Interviewer: The target is the putative mRNA interferase YoeB from Bacteroidota: MGKYSVELVGTSKEDLQKIHKSGNKAIIKKIEALFLELSEHPQTGTGKPERLKNLPDMWSRRLDKKNRLLYTISEDLVVVYVVSLQGHYDDK

The starting nanobody, numbered sequentially, is: QVQLQESGGGSVQPGGSLTLSCAASGYTDGFIYTGWFRQAPGKENEGVAAIFSGSRVATYADSVKGRFTISRDNAKDTVYLRMNSLKPEDTAIYYCASSYSFSFKPEYFDYWGQGTQVTVSS

Predicted structure:
């Protein structure tokens, strides 16, 4: 466990429940690995961490070809807020 | 409704071992992190150990590293805490809890068991 708590807010709890019901165990393991990374080093790691162009305080990690994990970082509260797990913002 | 039921608590001498179990029932879809908290008399509730449901990667409090092992049997929806080399300061009520979040802070846990007493004394 790193210093950051990783809290699900916005739609992310419902998104996680949907992913679980779909039976996609690979995505669940990817989410868990990202949560561990976010708790330790929220700005670096797997899934191509990057800030969104139109939401400068919002960060993205890739879950798969179509899905993103979107999050914000509070250094004051030492929390990473995971806002969405099913966002898809790409140039298809 | 989700229910968590602890078992395996009891009294042992210092240096002894116990294994706690936490059986989950009801709707548990989407819980990502299940673990154990403990509260000794006059002390705050503290995280002990927790485990991811999918990957089974575990996290431990510094005070129990090397002595306690958390594991998970997803077929039985049960989480285990094997406690070795027990010390008097491990005496507490141990609570099982589950979360959609990843934290060791009790306020981030959504569902709680009723607790099981562990007493370590000579």
């Amino acid at each position: 466990m790193g210093k950051y708590s990783v809290e699900l807010v916005g739609t992310s709890k419902e998104d996680l429940q949907k992913i679980h019901k779909s039976g996609n165990k690979a995505i669940i393991k990817k989410i868990e690995a990202l949560f561990l990374e976010l708790s330790e080093h929220p700005q670096t790691g797997t899934g191509k961490p990057e800030r969104l162009k139109n939401l400068p305080d919002m960060w993205s990690r890739r879950l798969d070809k179509k899905n993103r994990l979107l999050y914000t970082i509070s250094e004051d509260l030492v929390v990473v807020y995971v806002v969405s797990l099913q966002g898809h913002y790409d140039d298809k | 409704q989700v229910q968590l039921q602890e078992s395996g608590g009891g009294s042992v001498q210092p240096g002894g071992s116990l294994t706690l179990s936490c059986a989950a029932s009801g709707y548990t879809d989407g819980f990502i992190y299940t673990g154990w908290f403990r509260q000794a008399p006059g002390k705050e509730n503290e995280g002990v150990a927790a485990i991811f449901s999918g990957s089974r990667v575990a996290t431990y409090a510094d005070s129990v590293k090397g002595r306690f092992t958390i594991s998970r049997d997803n077929a039985k929806d049960t989480v285990y805490l094997r406690m070795n080399s027990l010390k008097p300061e491990d005496t507490a009520i141990y609570y099982c809890a589950s979360s959609y979040s990843f934290s060791f802070k009790p306020e981030y846990f959504d569902y709680w068991g009723q607790g099981t007493q562990v007493t370590v004394s000579s």

Designer: Every structure and every effect on binding here comes from computation, not experiment.

Interviewer: What does Tyr100Glu do in the binder's CDR3? The tyrosine lies against the target's Lys13 and Gln17 and hydrogen-bonds to the latter.

Designer: The modelled interaction gets much weaker. Glu100 forms a salt bridge with Lys13 but loses Gln17, and binder Ile32 and Ser53 lose contacts with target Glu32. A charge pair apparently cannot replace a broad ring on this helix.

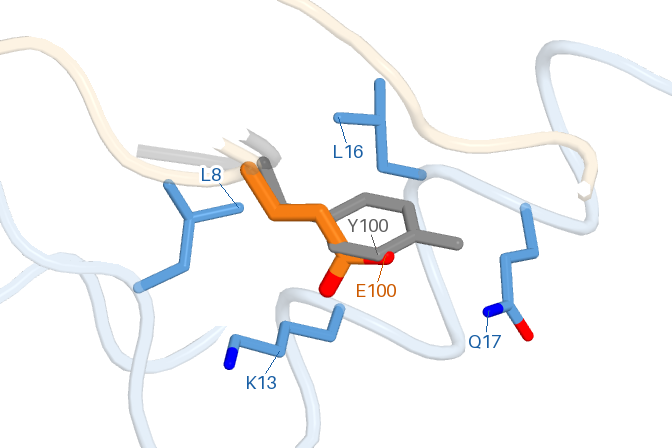
Tyr100Glu beside target Lys13 and Gln17, with the old side chain gray, the new one orange and target residues blue. Throughout, dashed lines are the polar contacts of just the one model drawn; the discussion ignores those that don't recur across predictions.

Interviewer: And Phe102Tyr? This CDR3 ring touches target Met1, Val6, Phe35, Leu36 and Ser39, and its backbone hydrogen-bonds to Val6's.

Designer: Predicted affinity increases, so this candidate becomes the baseline. Tyrosine keeps all those contacts, while binder Tyr33 loses touch with Met1. The mostly hydrophobic pocket evidently tolerates a hydroxyl, but the contacts don't explain the gain.

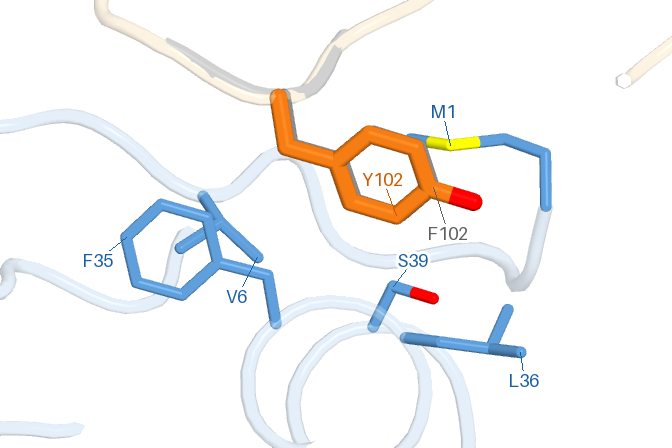
Phe102Tyr among target Met1, Val6, Phe35, Leu36 and Ser39.

Interviewer: What about Ser53Asp with Tyr100Arg? Ser53, in CDR2, hydrogen-bonds to target Glu32 through backbone and side chain, and Tyr100 covers Lys13 and Gln17.

Designer: The pair is expected to hurt badly, and no reliable bound structure emerges. Either mutation could cause repulsion, Asp53 facing Glu32 or Arg100 facing Lys13.

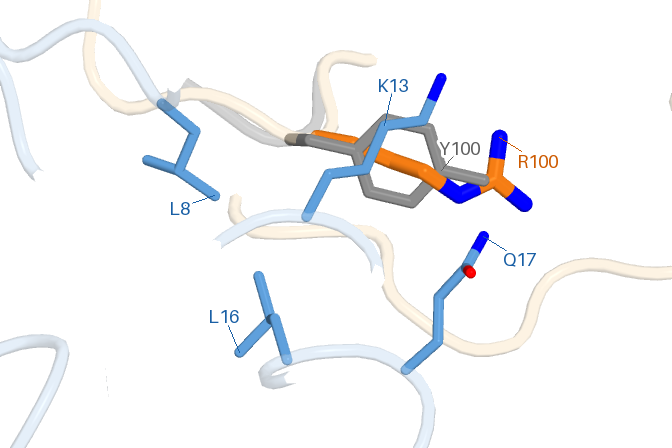
Tyr100Arg near target Lys13 and Gln17, superimposed on the baseline's pose.

Interviewer: Take Thr59Asp and Lys105Asn. In CDR2, Thr59 rests on target Met1, while Lys105 in CDR3 only grazes Ser5.

Designer: Together they are predicted to be neutral, and the baseline stays. Asp59 adds a hydrogen bond to Met1's backbone, binder Tyr33 and Phe104 also reach Met1, and Asn105 remains marginal. Contacts with a potentially mobile chain end may be worth little.

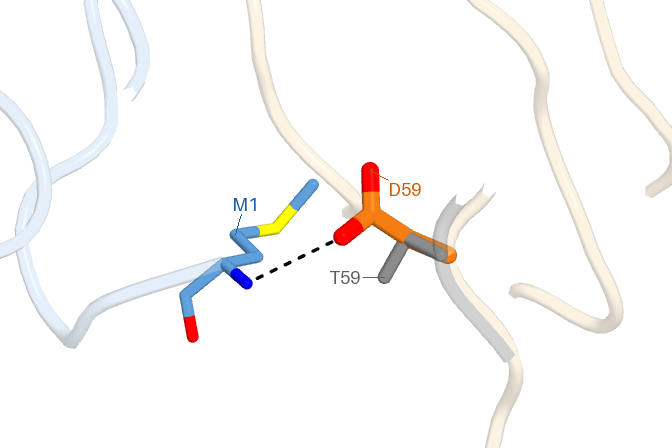
Thr59Asp beside target Met1.

Interviewer: How does Ser55Thr fare? This CDR2 serine also holds target Glu32 through backbone and side chain.

Designer: Predicted affinity hardly moves, so serine stays. Threonine keeps both hydrogen bonds and adds packing against Lys29 and Glu32. The shared hydroxyl probably matters more than the extra methyl.

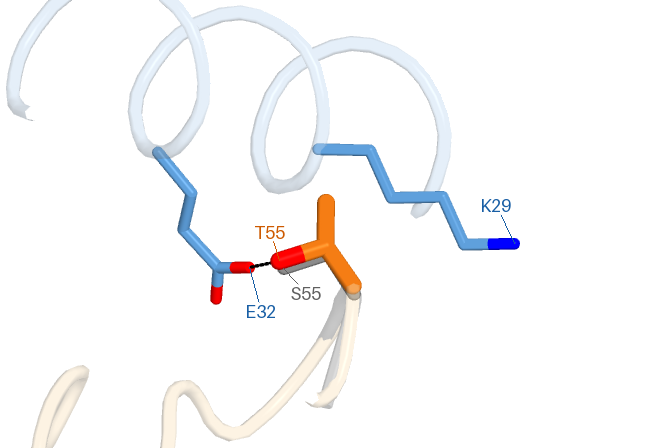
Ser55Thr beside target Lys29 and Glu32.

Interviewer: What of Tyr100Leu with Ser101Thr? Tyr100 sits on Lys13 and Gln17, and Ser101 hydrogen-bonds to the backbone of target Leu8.

Designer: That is a far poorer predicted binder, with no dependable placement on the target. Leucine lacks the flat ring and threonine's branch might crowd the target's strand, but their effects can't be separated.

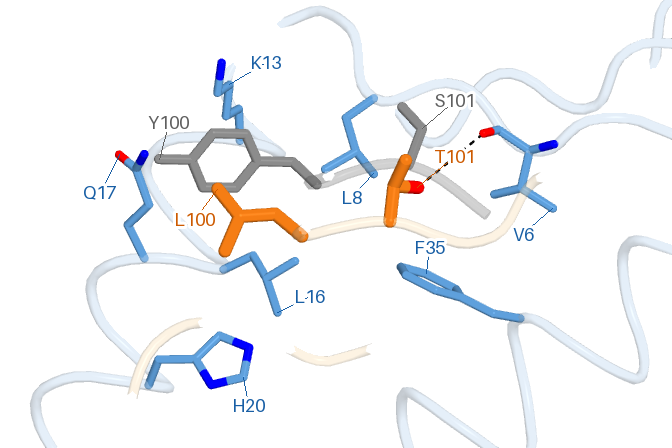
Tyr100Leu and Ser101Thr near target Leu8, Lys13 and Gln17.

Interviewer: In CDR2, Phe52 leans on target Glu32 and Gly54's backbone hydrogen-bonds to it. What happens with Phe52Leu and Gly54Ser?

Designer: The modelled interaction gets stronger, and both join the baseline. Each position keeps its contact. In CDR1, Gly30 gains a backbone hydrogen bond to target His20, while Ile32 loses its packing on Glu32. The loops may settle differently, though neither mutation can be credited alone.

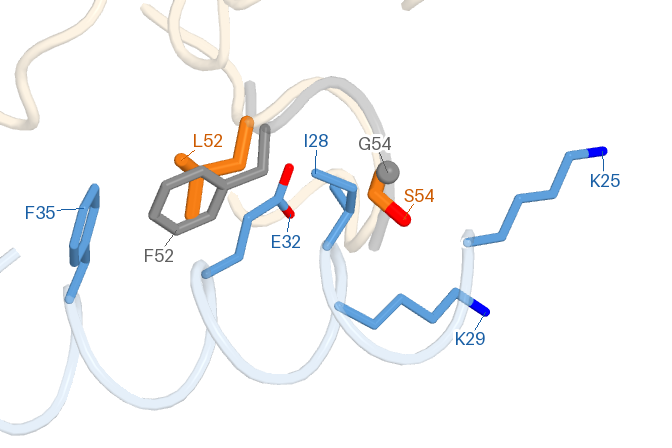
Phe52Leu and Gly54Ser around target Glu32.

Interviewer: Then Ser54Val, where the serine's backbone bonds to Glu32?

Designer: It is predicted to be neutral and isn't kept. Valine retains that bond and packs against target Ile28 and Lys29. In CDR1, Asp29 gains a hydrogen bond to His20, but Gly30 loses its own and Tyr27 leaves target Lys21. The gains and losses may cancel.

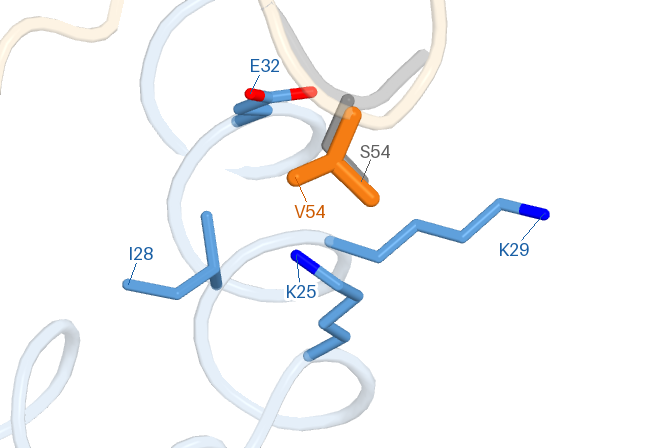
Ser54Val beside target Ile28, Lys29 and Glu32.

Interviewer: Suppose Ser54Val comes with Phe31Leu. Ser54 has its backbone bond to Glu32, and Phe31 in CDR1 just brushes target His20.

Designer: This is a better predicted binder and the new baseline. Val54 again meets Ile28 and Lys29, and Tyr27 again leaves Lys21, but Gly30 keeps its bond to His20. Since valine alone makes no predicted difference, Leu31 seems to matter, at least alongside it. It still scarcely meets the target, so it may act through loop shape.

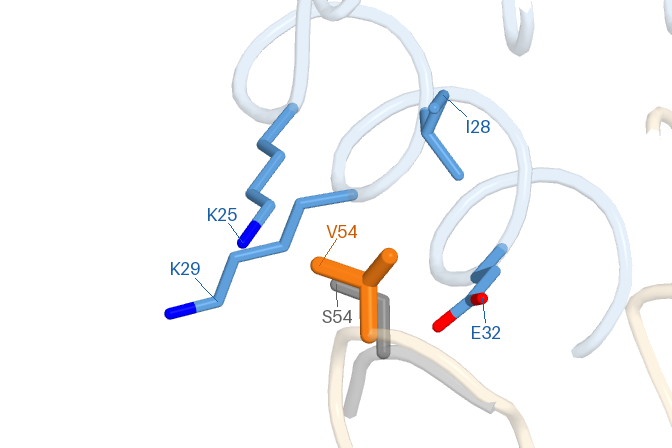
Ser54Val beside target Ile28, Lys29 and Glu32.

Interviewer: And Ser101Met with Tyr102Trp? Ser101 bonds to Leu8's backbone, and Tyr102 fills the pocket by Val6 and Phe35.

Designer: Predicted affinity decreases sharply. Met101 packs on target Glu7 but gives up the Leu8 bond. Trp102 stays in the pocket and hydrogen-bonds to Ser39, ceding Met1 to binder Phe104. The lost serine bond or the bulkier ring could be responsible.

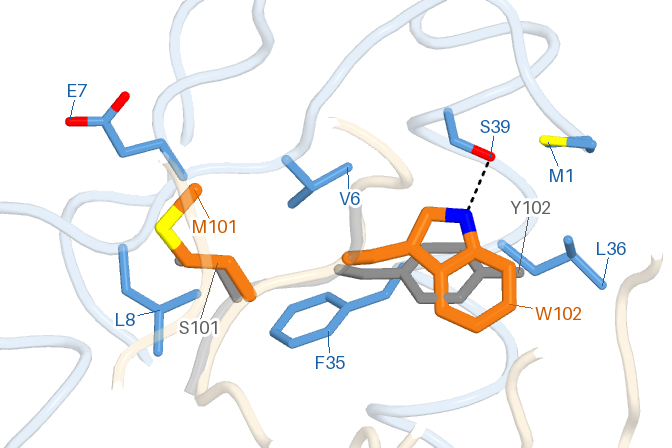
Ser101Met and Tyr102Trp near target Val6, Glu7, Leu8, Phe35 and Ser39.

Interviewer: How about Tyr102Phe with Tyr108Arg? Tyr102 occupies that pocket, and Tyr108, also in CDR3, lies across target Ser5 and Glu7.

Designer: They are expected to hurt. Phe102 keeps the pocket contacts, while Arg108 forms a salt bridge with Glu7 and loses Ser5. Undoing the earlier gain at 102 could account for this, so arginine's own effect is unclear.

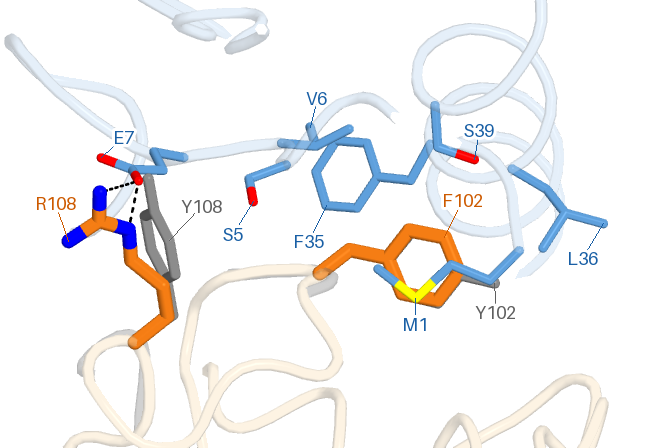
Tyr102Phe and Tyr108Arg near target Ser5, Val6, Glu7 and Phe35.

Interviewer: In this baseline Tyr100 packs on Lys13 and Gln17 without a hydrogen bond. What does Tyr100Phe do?

Designer: The modelled interaction is essentially unchanged, and tyrosine stays. Phenylalanine covers the same residues, suggesting that the ring does the work.

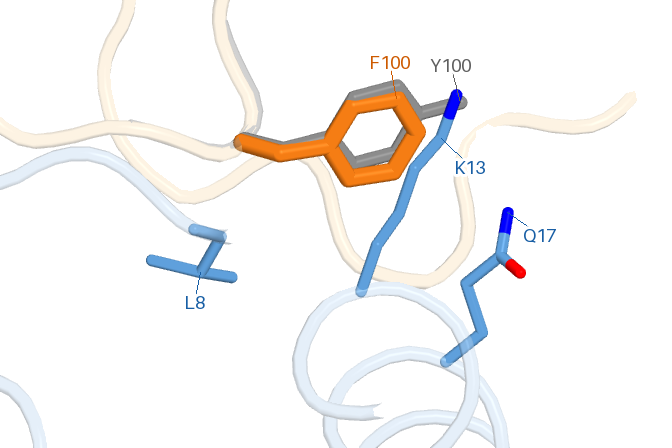
Tyr100Phe against target Lys13 and Gln17.

Interviewer: And Tyr100Asp, replacing that same ring on Lys13 and Gln17?

Designer: It is predicted to be deleterious. Asp100 touches target Leu8 and Lys13 and makes a salt bridge with the lysine, but loses Gln17. As with glutamate, an exposed charge pair probably repays less than the ring's packing.

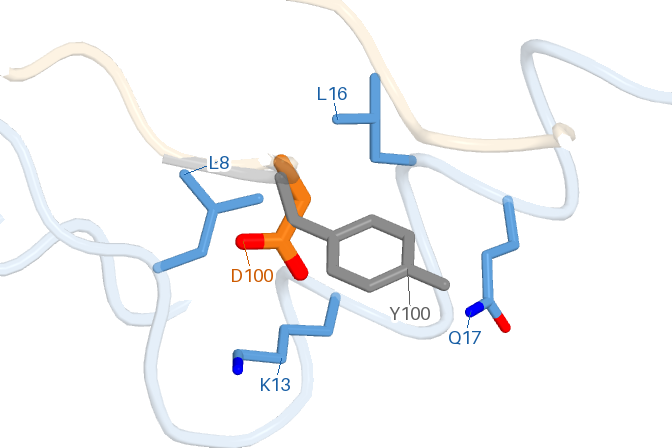
Tyr100Asp near target Leu8, Lys13 and Gln17.

Interviewer: What about Lys105Arg, where the lysine hardly reaches Ser5?

Designer: Predicted affinity holds level, and so the baseline remains. Arginine hydrogen-bonds to Ser5, but at the interface's edge water likely competes for that bond.

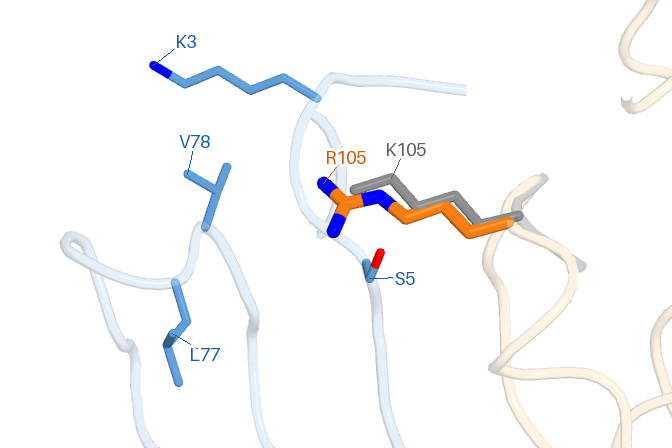
Lys105Arg beside target Ser5.

Interviewer: Consider Ser101Glu and Tyr102Lys, replacing the hydroxyl bonded to Leu8 and the ring in the pocket.

Designer: The candidate is a much poorer predicted binder, without a trustworthy bound arrangement. Burying lysine among hydrophobic residues should be costly, and glutamate cannot donate a hydrogen bond as serine can. Either might be enough.

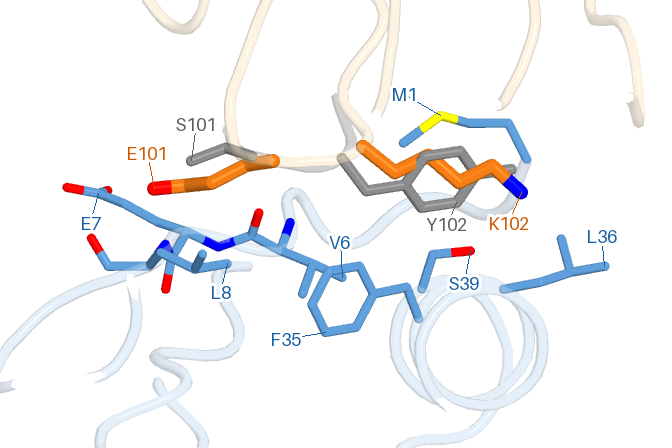
Ser101Glu and Tyr102Lys near target Val6, Leu8, Phe35 and Leu36, superimposed on the baseline's pose.

Interviewer: In CDR1, Tyr27 skims target Gln17 and Gly30's backbone bonds to His20. What do Tyr27Glu and Gly30Ile do?

Designer: The modelled interaction gets far weaker. Glu27 finds no stable partner, and Ile30 packs on Gln17, which Tyr100 loses. Binder Asp29 takes over the backbone bond to His20 and leaves Lys21. Isoleucine may be displacing the ring, though neither mutation is seen alone.

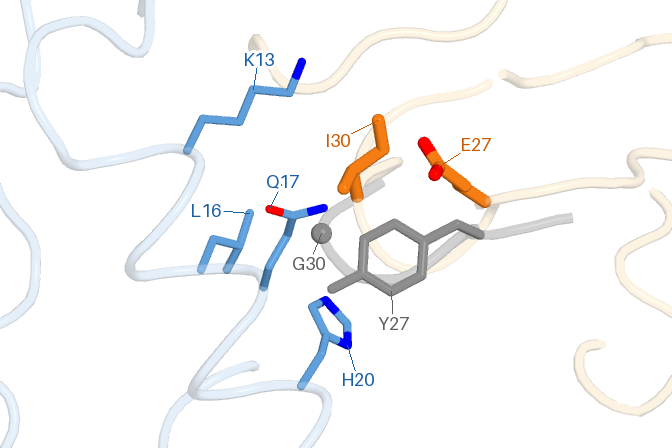
Tyr27Glu and Gly30Ile near target Gln17 and His20.

Interviewer: And Leu31Arg with Tyr100Phe? Leu31 is just within reach of His20, and Tyr100 covers Lys13 and Gln17.

Designer: The pair is predicted to be neutral and isn't adopted. Phe100 keeps its packing, and Arg31 has no lasting target contact. Asp29 trades Lys21 for a backbone bond to Gln17, Gly30 loses its His20 bond, and Tyr33 touches Met1. Position 31 therefore seems not to need direct contact.

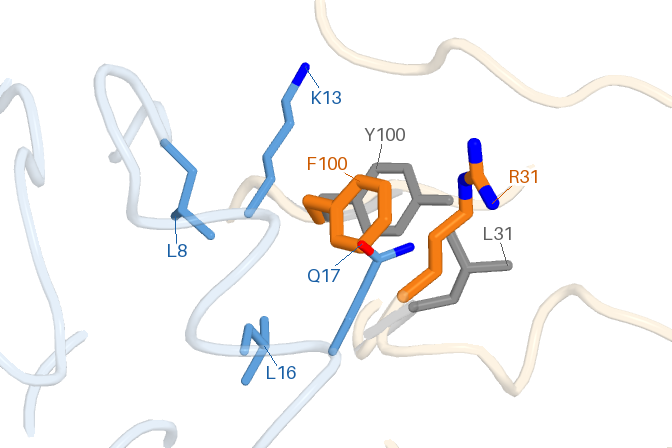
Leu31Arg and Tyr100Phe, with target Lys13, Leu16 and Gln17.

Interviewer: Which design comes out best overall?

Designer: The one carrying Phe31Leu, Phe52Leu, Gly54Val and Phe102Tyr, a far better predicted binder than the start, with a confidently modelled interface: QVQLQESGGGSVQPGGSLTLSCAASGYTDGLIYTGWFRQAPGKENEGVAAILSVSRVATYADSVKGRFTISRDNAKDTVYLRMNSLKPEDTAIYYCASSYSYSFKPEYFDYWGQGTQVTVSS

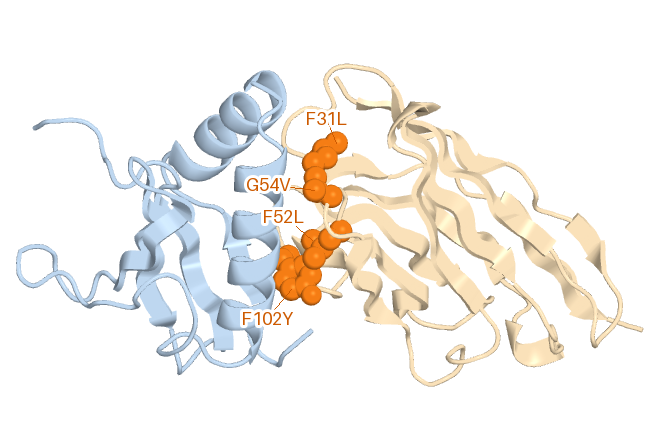
The final complex, with the target pale blue, the binder pale orange and side chains differing from the start as orange spheres.

Interviewer: So what does this target want?

Designer: The predictions favor aromatic rings at two CDR3 positions: tyrosine at 102, in the pocket formed by target Val6, Phe35 and Leu36, and tyrosine or phenylalanine at 100, across Lys13 and Gln17. Between them, Ser101 bonds to Leu8's backbone, and every candidate replacing it is predicted to bind far worse, though each carries a second mutation. Ser103 and Tyr108 rest on the same target strand.

CDR2 surrounds target Glu32 with backbone hydrogen bonds and small hydroxyl side chains, serine at 53 and serine or threonine at 55, supported by Leu52 and Val54. In CDR1, the favored design keeps glycine at 30 by His20, leucine at 31, and Ile32 against target Leu16 and Phe35.

The predictions argue against acids at 100 and, less directly, against charges at 53, 101 or 102 and bulk at 30. Extra hydrogen bonds at the rim bring no predicted gain.